The starting design is a 92-residue minibinder that sits against a mostly helical patch of a CRP-like cAMP-binding protein from Chitinophaga. All structures and binding effects described here are computed predictions, not measurements.

Target sequence: MSDTLHIKQQLQALLREPLQDWNAFEAILQPVSYKTGELLSEAGKTSQAIYFIATGIVRVYTLHNGKEISLDFSFPGSFCASYASFITRQPAAVNIQAIMPVTGYAFHYADLHQLYHASHQSERIGRLIAEQQYLRKYNRELSFLQYSAQERYAQLLQEHPEVIQHIPIKQIASYLGIEPESLSRIRKNMNATE

Starting binder: MSLEEELQAVENAAEAKRLSKKVLNYFHNSGLTKNEKNAENAAILIYYLVMLMKAYAAGDEEAVRKFRRKAAKQLKKALRELEEYLREQGLQ

Predicted complex (target, then binder):
């Protein structure tokens, strides 16, 4: 079985119609792999690629006053990018880091834009992915206004319970906007014996 | 149907997932999660319901029994402490 079947299925689900240009998409996919701690994209550099995560988890973070602030996590089956840098061609404000071993695919800027020029359907895919990412960020923004940090943790657990096993508590706490000690108390109670 | 009755009625992954969402909505829409203790209790309960969902999806009968019991115990605790909170609120 081709490793690219998963991304093809995701793209076709997004389009809700047959992906006529799949061979052209497949031709520009570059397999990537990263060890724990490696950066997929580095702050201060212009982003050159959009990533599809096949296995593992990545974290998007920035530094503020020397402190890491987690902005997002991306899980298998999702797209991830320093997208502001990718589209503006300006240096990225964020790092994208593998927090465990990661495999996936990269779509490089020049290849992707060639494909956009050749295919209306490929350009529509680009728009649909961007719209999906906009909604993710919009919902996160609303969640800070509407929900407590504990509620946001519950929402994270509803979608990705594996975060307890794979993401360091300090990074989750940063993502939720809560002190690590408060989150530790919740997790300790989840592990309490009868 | 009470949340306790709904939990007893859960028989598959889809039902466990729906209940986890219902619990979150219940605590949020009532404003109860503005209190840290209620919010913590809700988060723990949701975790157990998601783990129950995963146990059903995996066909792991031992995990189903474990997380059903933990969810039932946590739900009872969360409801009891919610009642205490509401009494204290009414005394203020």
């Amino acid at each position: 079985m081709s490793d690219t079947l998963h991304i093809k299925q995701q793209l076709q689900a997004l389009l809700r119609e047959p992906l006529q240009d799949w061979n052209a998409f497949e031709a520009i996919l570059q397999p990537v792999s990263y060890k724990t701690g490696e950066l997929l994209s580095e702050a201060g550099k212009t982003s050159q690629a959009i990533y599809f995560i096949a296995t593992g988890i990545v974290r998007v973070y920035t530094l503020h006053n020397g402190k890491e602030i987690s902005l997002d996590f991306s899980f298998p089956g999702s797209f991830c990018a320093s997208y502001a840098s990718f589209i503006t061609r300006q240096p990225a404000a964020v790092n994208i880091q593998a927090i465990m071993p990661v495999t996936g695919y990269a779509f490089h800027y020049a290849d992707l834009h060639q494909l956009y020029h050749a295919s209306h359907q490929s350009e529509r895919i680009g728009r649909l992915i961007a719209e999906q990412q906009y909604l993710r960020k919009y919902n996160r923004e609303l969640s800070f206004l509407q929900y407590s940090a504990q509620e946001r943790y519950a929402q994270l657990l509803q979608e990705h319970p594996e975060v307890i096993q794979h993401i360091p508590i300090k990074q989750i706490a940063s993502y939720l906007g809560i002190e690590p000690e408060s989150l530790s108390r919740i997790r300790k109670n989840m592990n309490a014996t009868e | 149907m009470s949340l306790e009755e709904e939990l007893q009625a859960v028989e598959n992954a889809a039902e466990a997932k729906r209940l986890s969402k219902k619990v979150l909505n219940y605590f949020h829409n009532s404003g109860l999660t503005k209190n840290e203790k209620n919010a913590e209790n809700a988060a723990i309960l949701i975790y157990y319901l998601v783990m129950l969902m995963k146990a059903y999806a995996a066909g792991d009968e031992e995990a189903v029994r474990k997380f059903r019991r933990k969810a039932a115990k946590q739900l009872k605790k969360a409801l009891r402490e919610l009642e205490e909170y509401l009494r204290e609120q009414g005394l203020q």

Binder helix 3 supplies most of the interface. Its E36 and E40 form salt bridges with target R185, while residues from A39 to K54 lie along a surface that includes target Q150, A154, P161 and M190. Helix 2 and the following loop meet target Y147, E151, Q155 and Q158, and R69 on helix 4 pairs with target E194. Each round alters the parent sequence, meaning the best design so far.

Round 1. Does T33L improve complementarity with the target?

Result: No, predicted binding worsens. Binder T33, in the loop, hydrogen-bonds to target E151. Leucine would put a nonpolar group beside that carboxylate, a plausible penalty, though the variant cannot be placed reliably on the target.

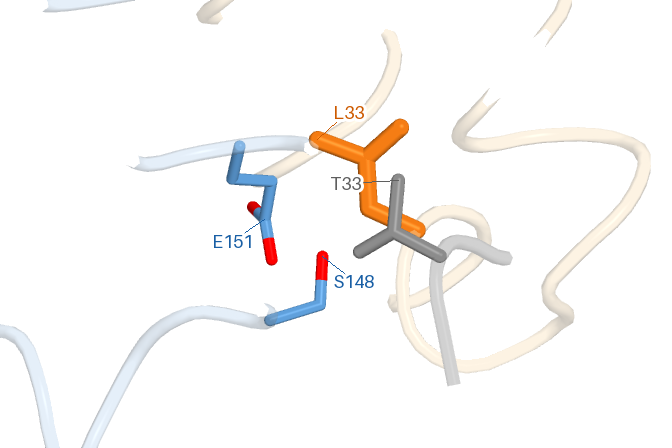
T33L near target S148 and E151, with the old side chain gray, the new one orange and target residues blue. Throughout, dashed lines are the polar contacts of just the one model drawn; the description keeps to bonds found in a majority of the models.

Round 2. After Y48I+V50H, does the binder hold the target more or less avidly?

Result: Less avidly, the prediction suggests. On helix 3, Y48 hydrogen-bonds to the backbone of target N189, and V50 rests against target Q158 and P161. The variant has no dependable modelled arrangement, and neither substitution can be blamed alone.

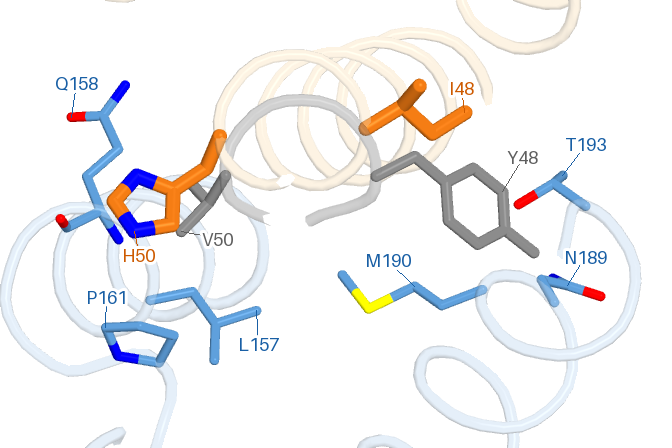
Y48I+V50H with target Q158, P161, N189 and M190.

Round 3. In which direction does T33E shift affinity?

Result: Neither; predicted affinity is about the same, and the parent sequence stays. Glutamate only grazes target S148 and E151, losing threonine's hydrogen bond. Elsewhere, binder E36 gains a hydrogen bond to target Q150, while binder Y47 leaves target L157 and binder Y48 loses its backbone bond. The bond from position 33 thus seems dispensable when the replacement is polar.

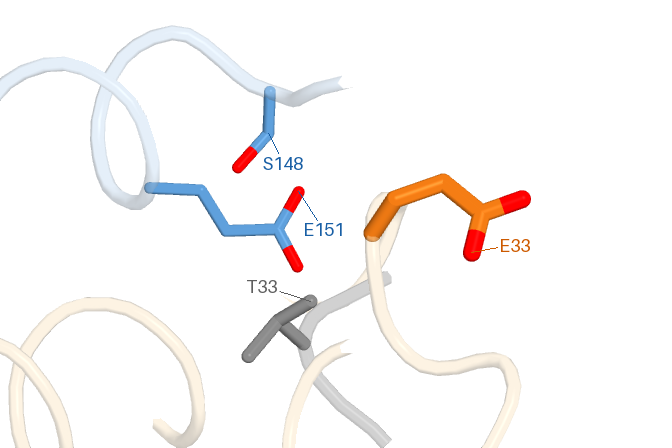
T33E beside target S148 and E151.

Round 4. Does I46V hurt binding to the target?

Result: No, it is predicted to help greatly, and I46V enters the parent sequence. This helix 3 position touches target A154 and Q158 both before and after. Binder L24 shifts from target Q155 to A154, and binder Y48 gains contact with target M190. Being one carbon smaller may let valine seat the helices more snugly.

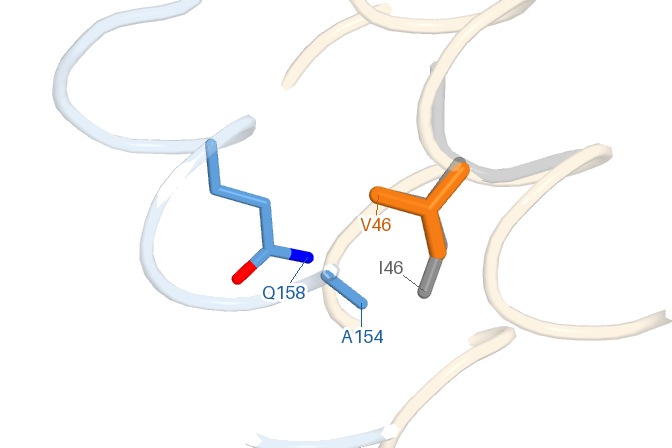
I46V with target A154 and Q158.

Round 5. Is complex formation favoured or disfavoured by E36R?

Result: Strongly disfavoured in the model. A salt bridge from helix 3 to target R185 gives way to two neighbouring positive charges, which probably repel. Among other shifts, binder H28 loses its hydrogen bond to target E151, and binder V46 leaves target A154.

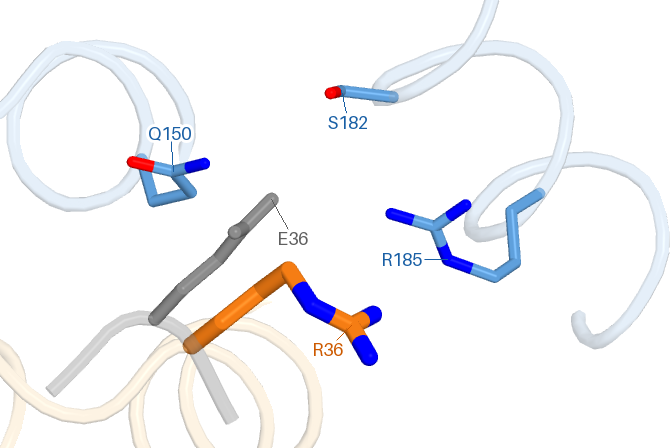
E36R near target Q150, S182 and R185.

Round 6. Does the H28Y variant enhance binding?

Result: No, it sharply reduces predicted binding. H28, on helix 2, lies against target Y147 and E151 and hydrogen-bonds to the latter. The longer tyrosine may be unable to do both, but the variant's position is too uncertain to confirm this.

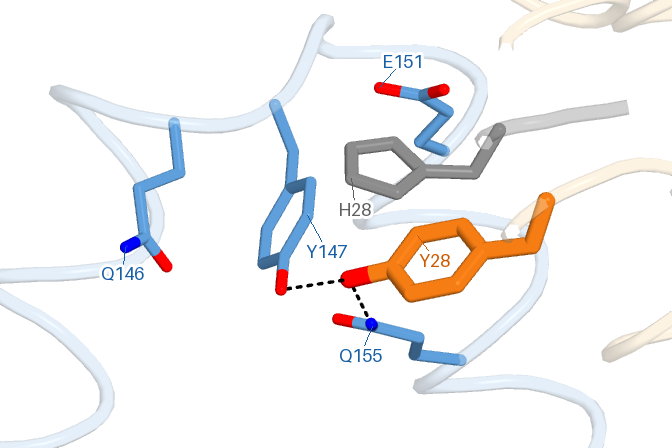
H28Y with target Y147, E151 and Q155.

Round 7. Does K21Q+H28Y improve the fit at the interface?

Result: No, computed binding is far worse, with no trustworthy placement of the binder. K21, also on helix 2, only brushes target Q158 in the parent sequence. H28Y was very damaging alone and probably accounts for the loss, which K21Q does not repair.

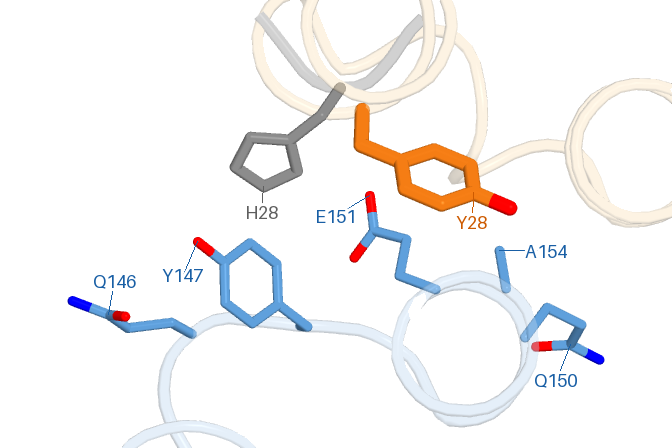
H28Y, from K21Q+H28Y, with target Y147, Q150 and E151.

Round 8. After A39I, is the target bound more or less avidly?

Result: Much less avidly, by prediction. The methyl group of A39, on helix 3, sits against target Q150. Branched isoleucine may crowd this close approach, although no reliable complex emerges to show it.

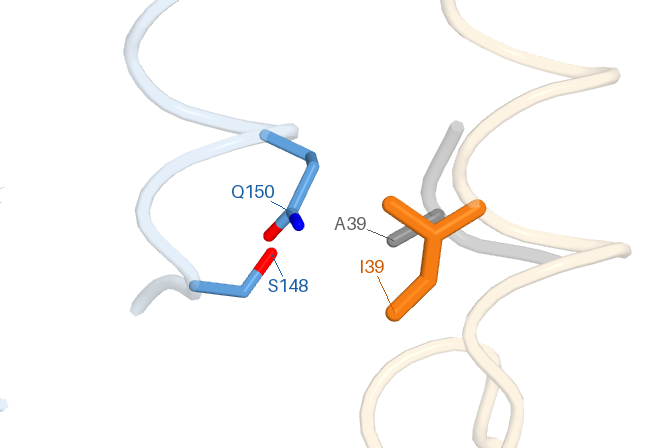
A39I beside target S148 and Q150.

Round 9. Which way does K21Y+Y48F move affinity?

Result: Upward; predicted affinity rises, and both substitutions are carried forward. Y21 lies against target Q158, which lysine hardly reached, and binder S20 adds a hydrogen bond to the same glutamine. F48 gives up tyrosine's hydrogen bonds to the backbone of target N189 and M190 but still leans on M190. Fuller contact around Q158 may explain the gain, though neither substitution is tested alone on this parent sequence.

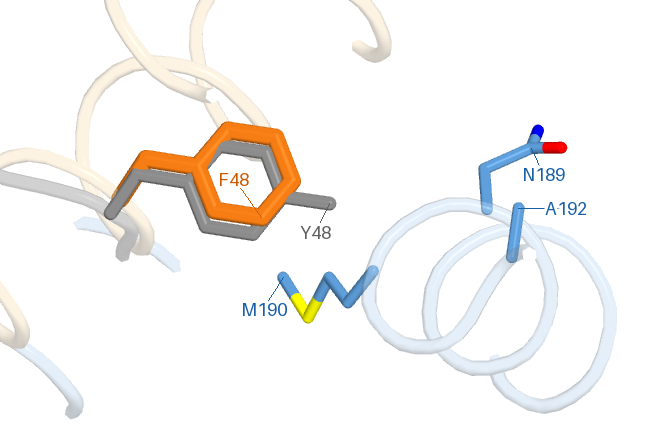
Y48F, from K21Y+Y48F, with target N189, M190 and A192.

Round 10. Is L24V harmful to binding?

Result: Yes, modelled binding suffers badly. L24 reaches from helix 2 to target A154, whereas valine merely skims target Q158. The shorter side chain probably leaves a gap, and valine also tends to suit helices less well than leucine.

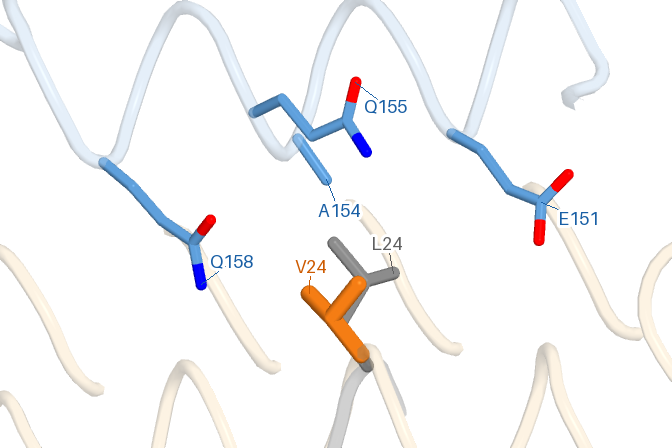
L24V among target E151, A154, Q155 and Q158.

Round 11. With Y21 and F48 present, does A39I favour or disfavour complex formation?

Result: It strongly disfavours the predicted complex. This time isoleucine can be placed, touching target E151 as well as Q150. Binder H28 loses its close packing with E151, and binder L24 picks up target Q155. The added bulk appears to disturb its neighbours, so an extra contact need not be a benefit.

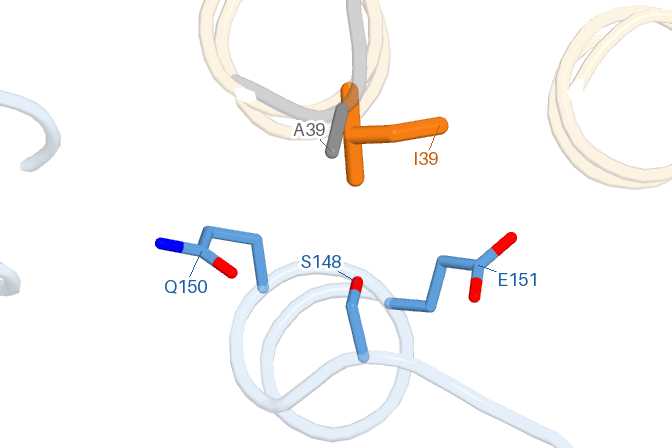
A39I with target S148, Q150 and E151.

Round 12. Does the L24F+E40T variant strengthen binding?

Result: No, binding is expected to fall steeply. F24 spreads beyond target A154 to Y147, E151 and Q155. On helix 3, T40 keeps contact with target I186 but loses glutamate's salt bridge to target R185. Binder S20 also loses a hydrogen bond to target Q158. The missing charge, crowding by the ring, or both could be responsible.

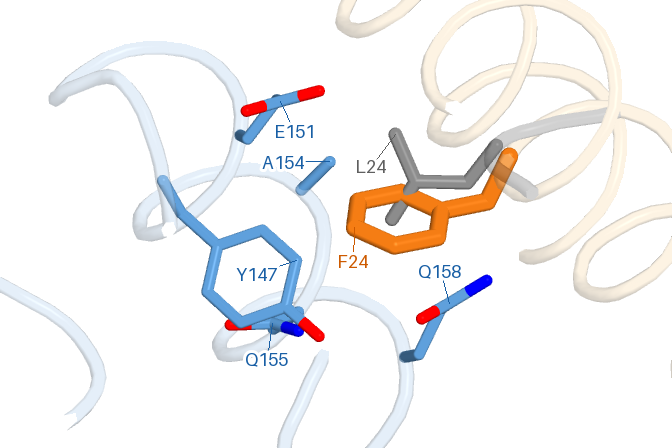
L24F, from L24F+E40T, with target Y147, E151, A154 and Q155.

Round 13. Does Y21K+T33L make the interface more complementary?

Result: No, predicted binding worsens greatly. Lysine gives up most of tyrosine's contact with target Q158, and binder S20 loses a hydrogen bond there. L33 still touches target E151 but cannot hydrogen-bond as threonine does. Rounds 1 and 9 suggest that both substitutions could contribute.

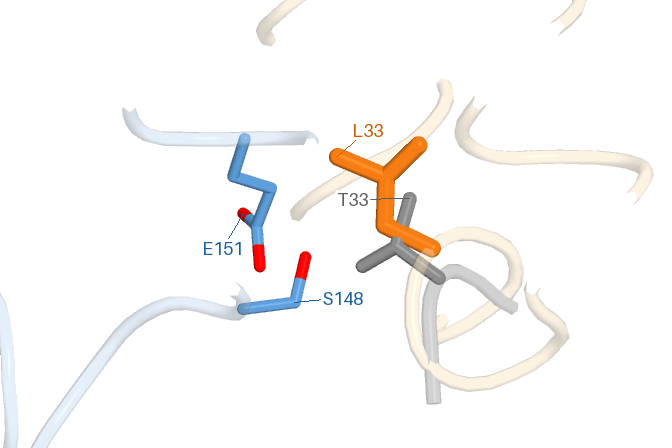
T33L, from Y21K+T33L, beside target S148 and E151.

Round 14. After K54M, does the binder grip the target more or less tightly?

Result: More tightly, according to the model, and K54M joins the parent sequence. Either side chain extends from helix 3 to target P161, so the contacts alone do not explain the gain. Uncharged methionine is plausibly a better partner for the nonpolar proline ring.

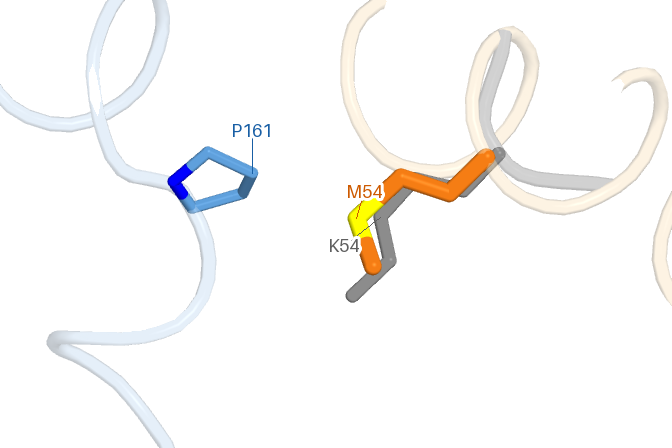
K54M next to target P161.

Round 15. In which direction does Y47F shift affinity?

Result: Downward; computed affinity drops. Both rings, on helix 3, nestle against target L157, I164 and M190. The hydroxyl seems to matter, but the unchanged contacts do not reveal why.

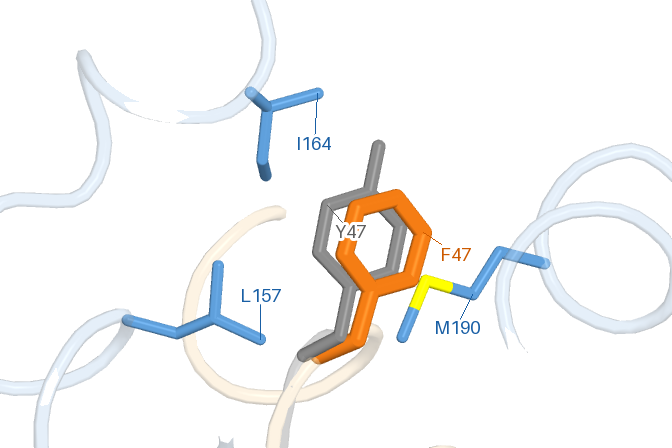
Y47F with target L157, I164 and M190.

Round 16. Does V50K hurt binding?

Result: Yes, predicted binding suffers severely. V50 fits against target Q158 and P161, where a long, charged lysine may be hard to bury. This remains an inference, since the variant has no convincing bound arrangement.

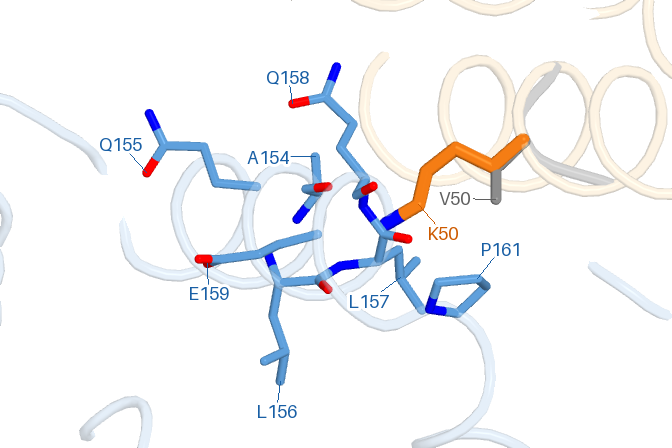
V50K laid onto the parent sequence's pose, with target L157, Q158 and P161.

The best design overall carries K21Y+I46V+Y48F+K54M. It is predicted to bind far better than the start, and its interface is modelled with confidence.

Final binder: MSLEEELQAVENAAEAKRLSYKVLNYFHNSGLTKNEKNAENAAILVYFLVMLMMAYAAGDEEAVRKFRRKAAKQLKKALRELEEYLREQGLQ

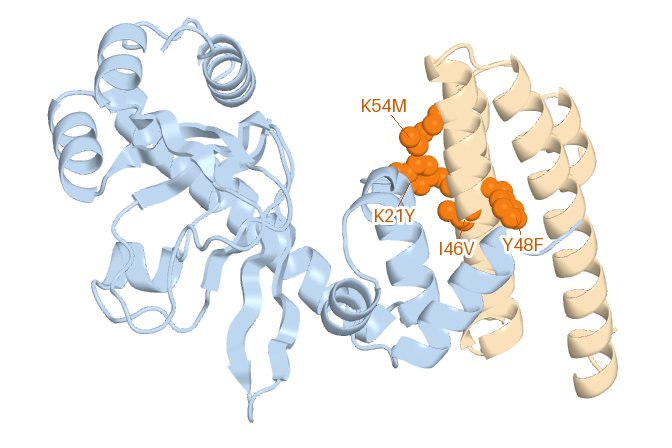
The final complex, with the target pale blue, the binder pale orange and side chains that differ from the start as orange spheres.

Against this target, the predictions favour a largely nonpolar helix 3 with closely matched side-chain sizes. That means a small A39 against target Q150, valine over isoleucine at binder position 46, a compact V50 and an uncharged M54 beside target P161, and tyrosine over phenylalanine at binder position 47. On helix 2, they favour L24 reaching target A154 and H28 engaging target Y147 and E151. Binder Y21 and F48, against target Q158 and M190 respectively, are favoured as a pair.

Around this core, the predictions favour a polar residue at binder position 33 and negative charge facing target R185, with firmer evidence for binder E36 than for E40. They argue against positive charge at binder positions 36 and 50, added bulk at 28 and 39, leucine at 33, and a shorter side chain at 24.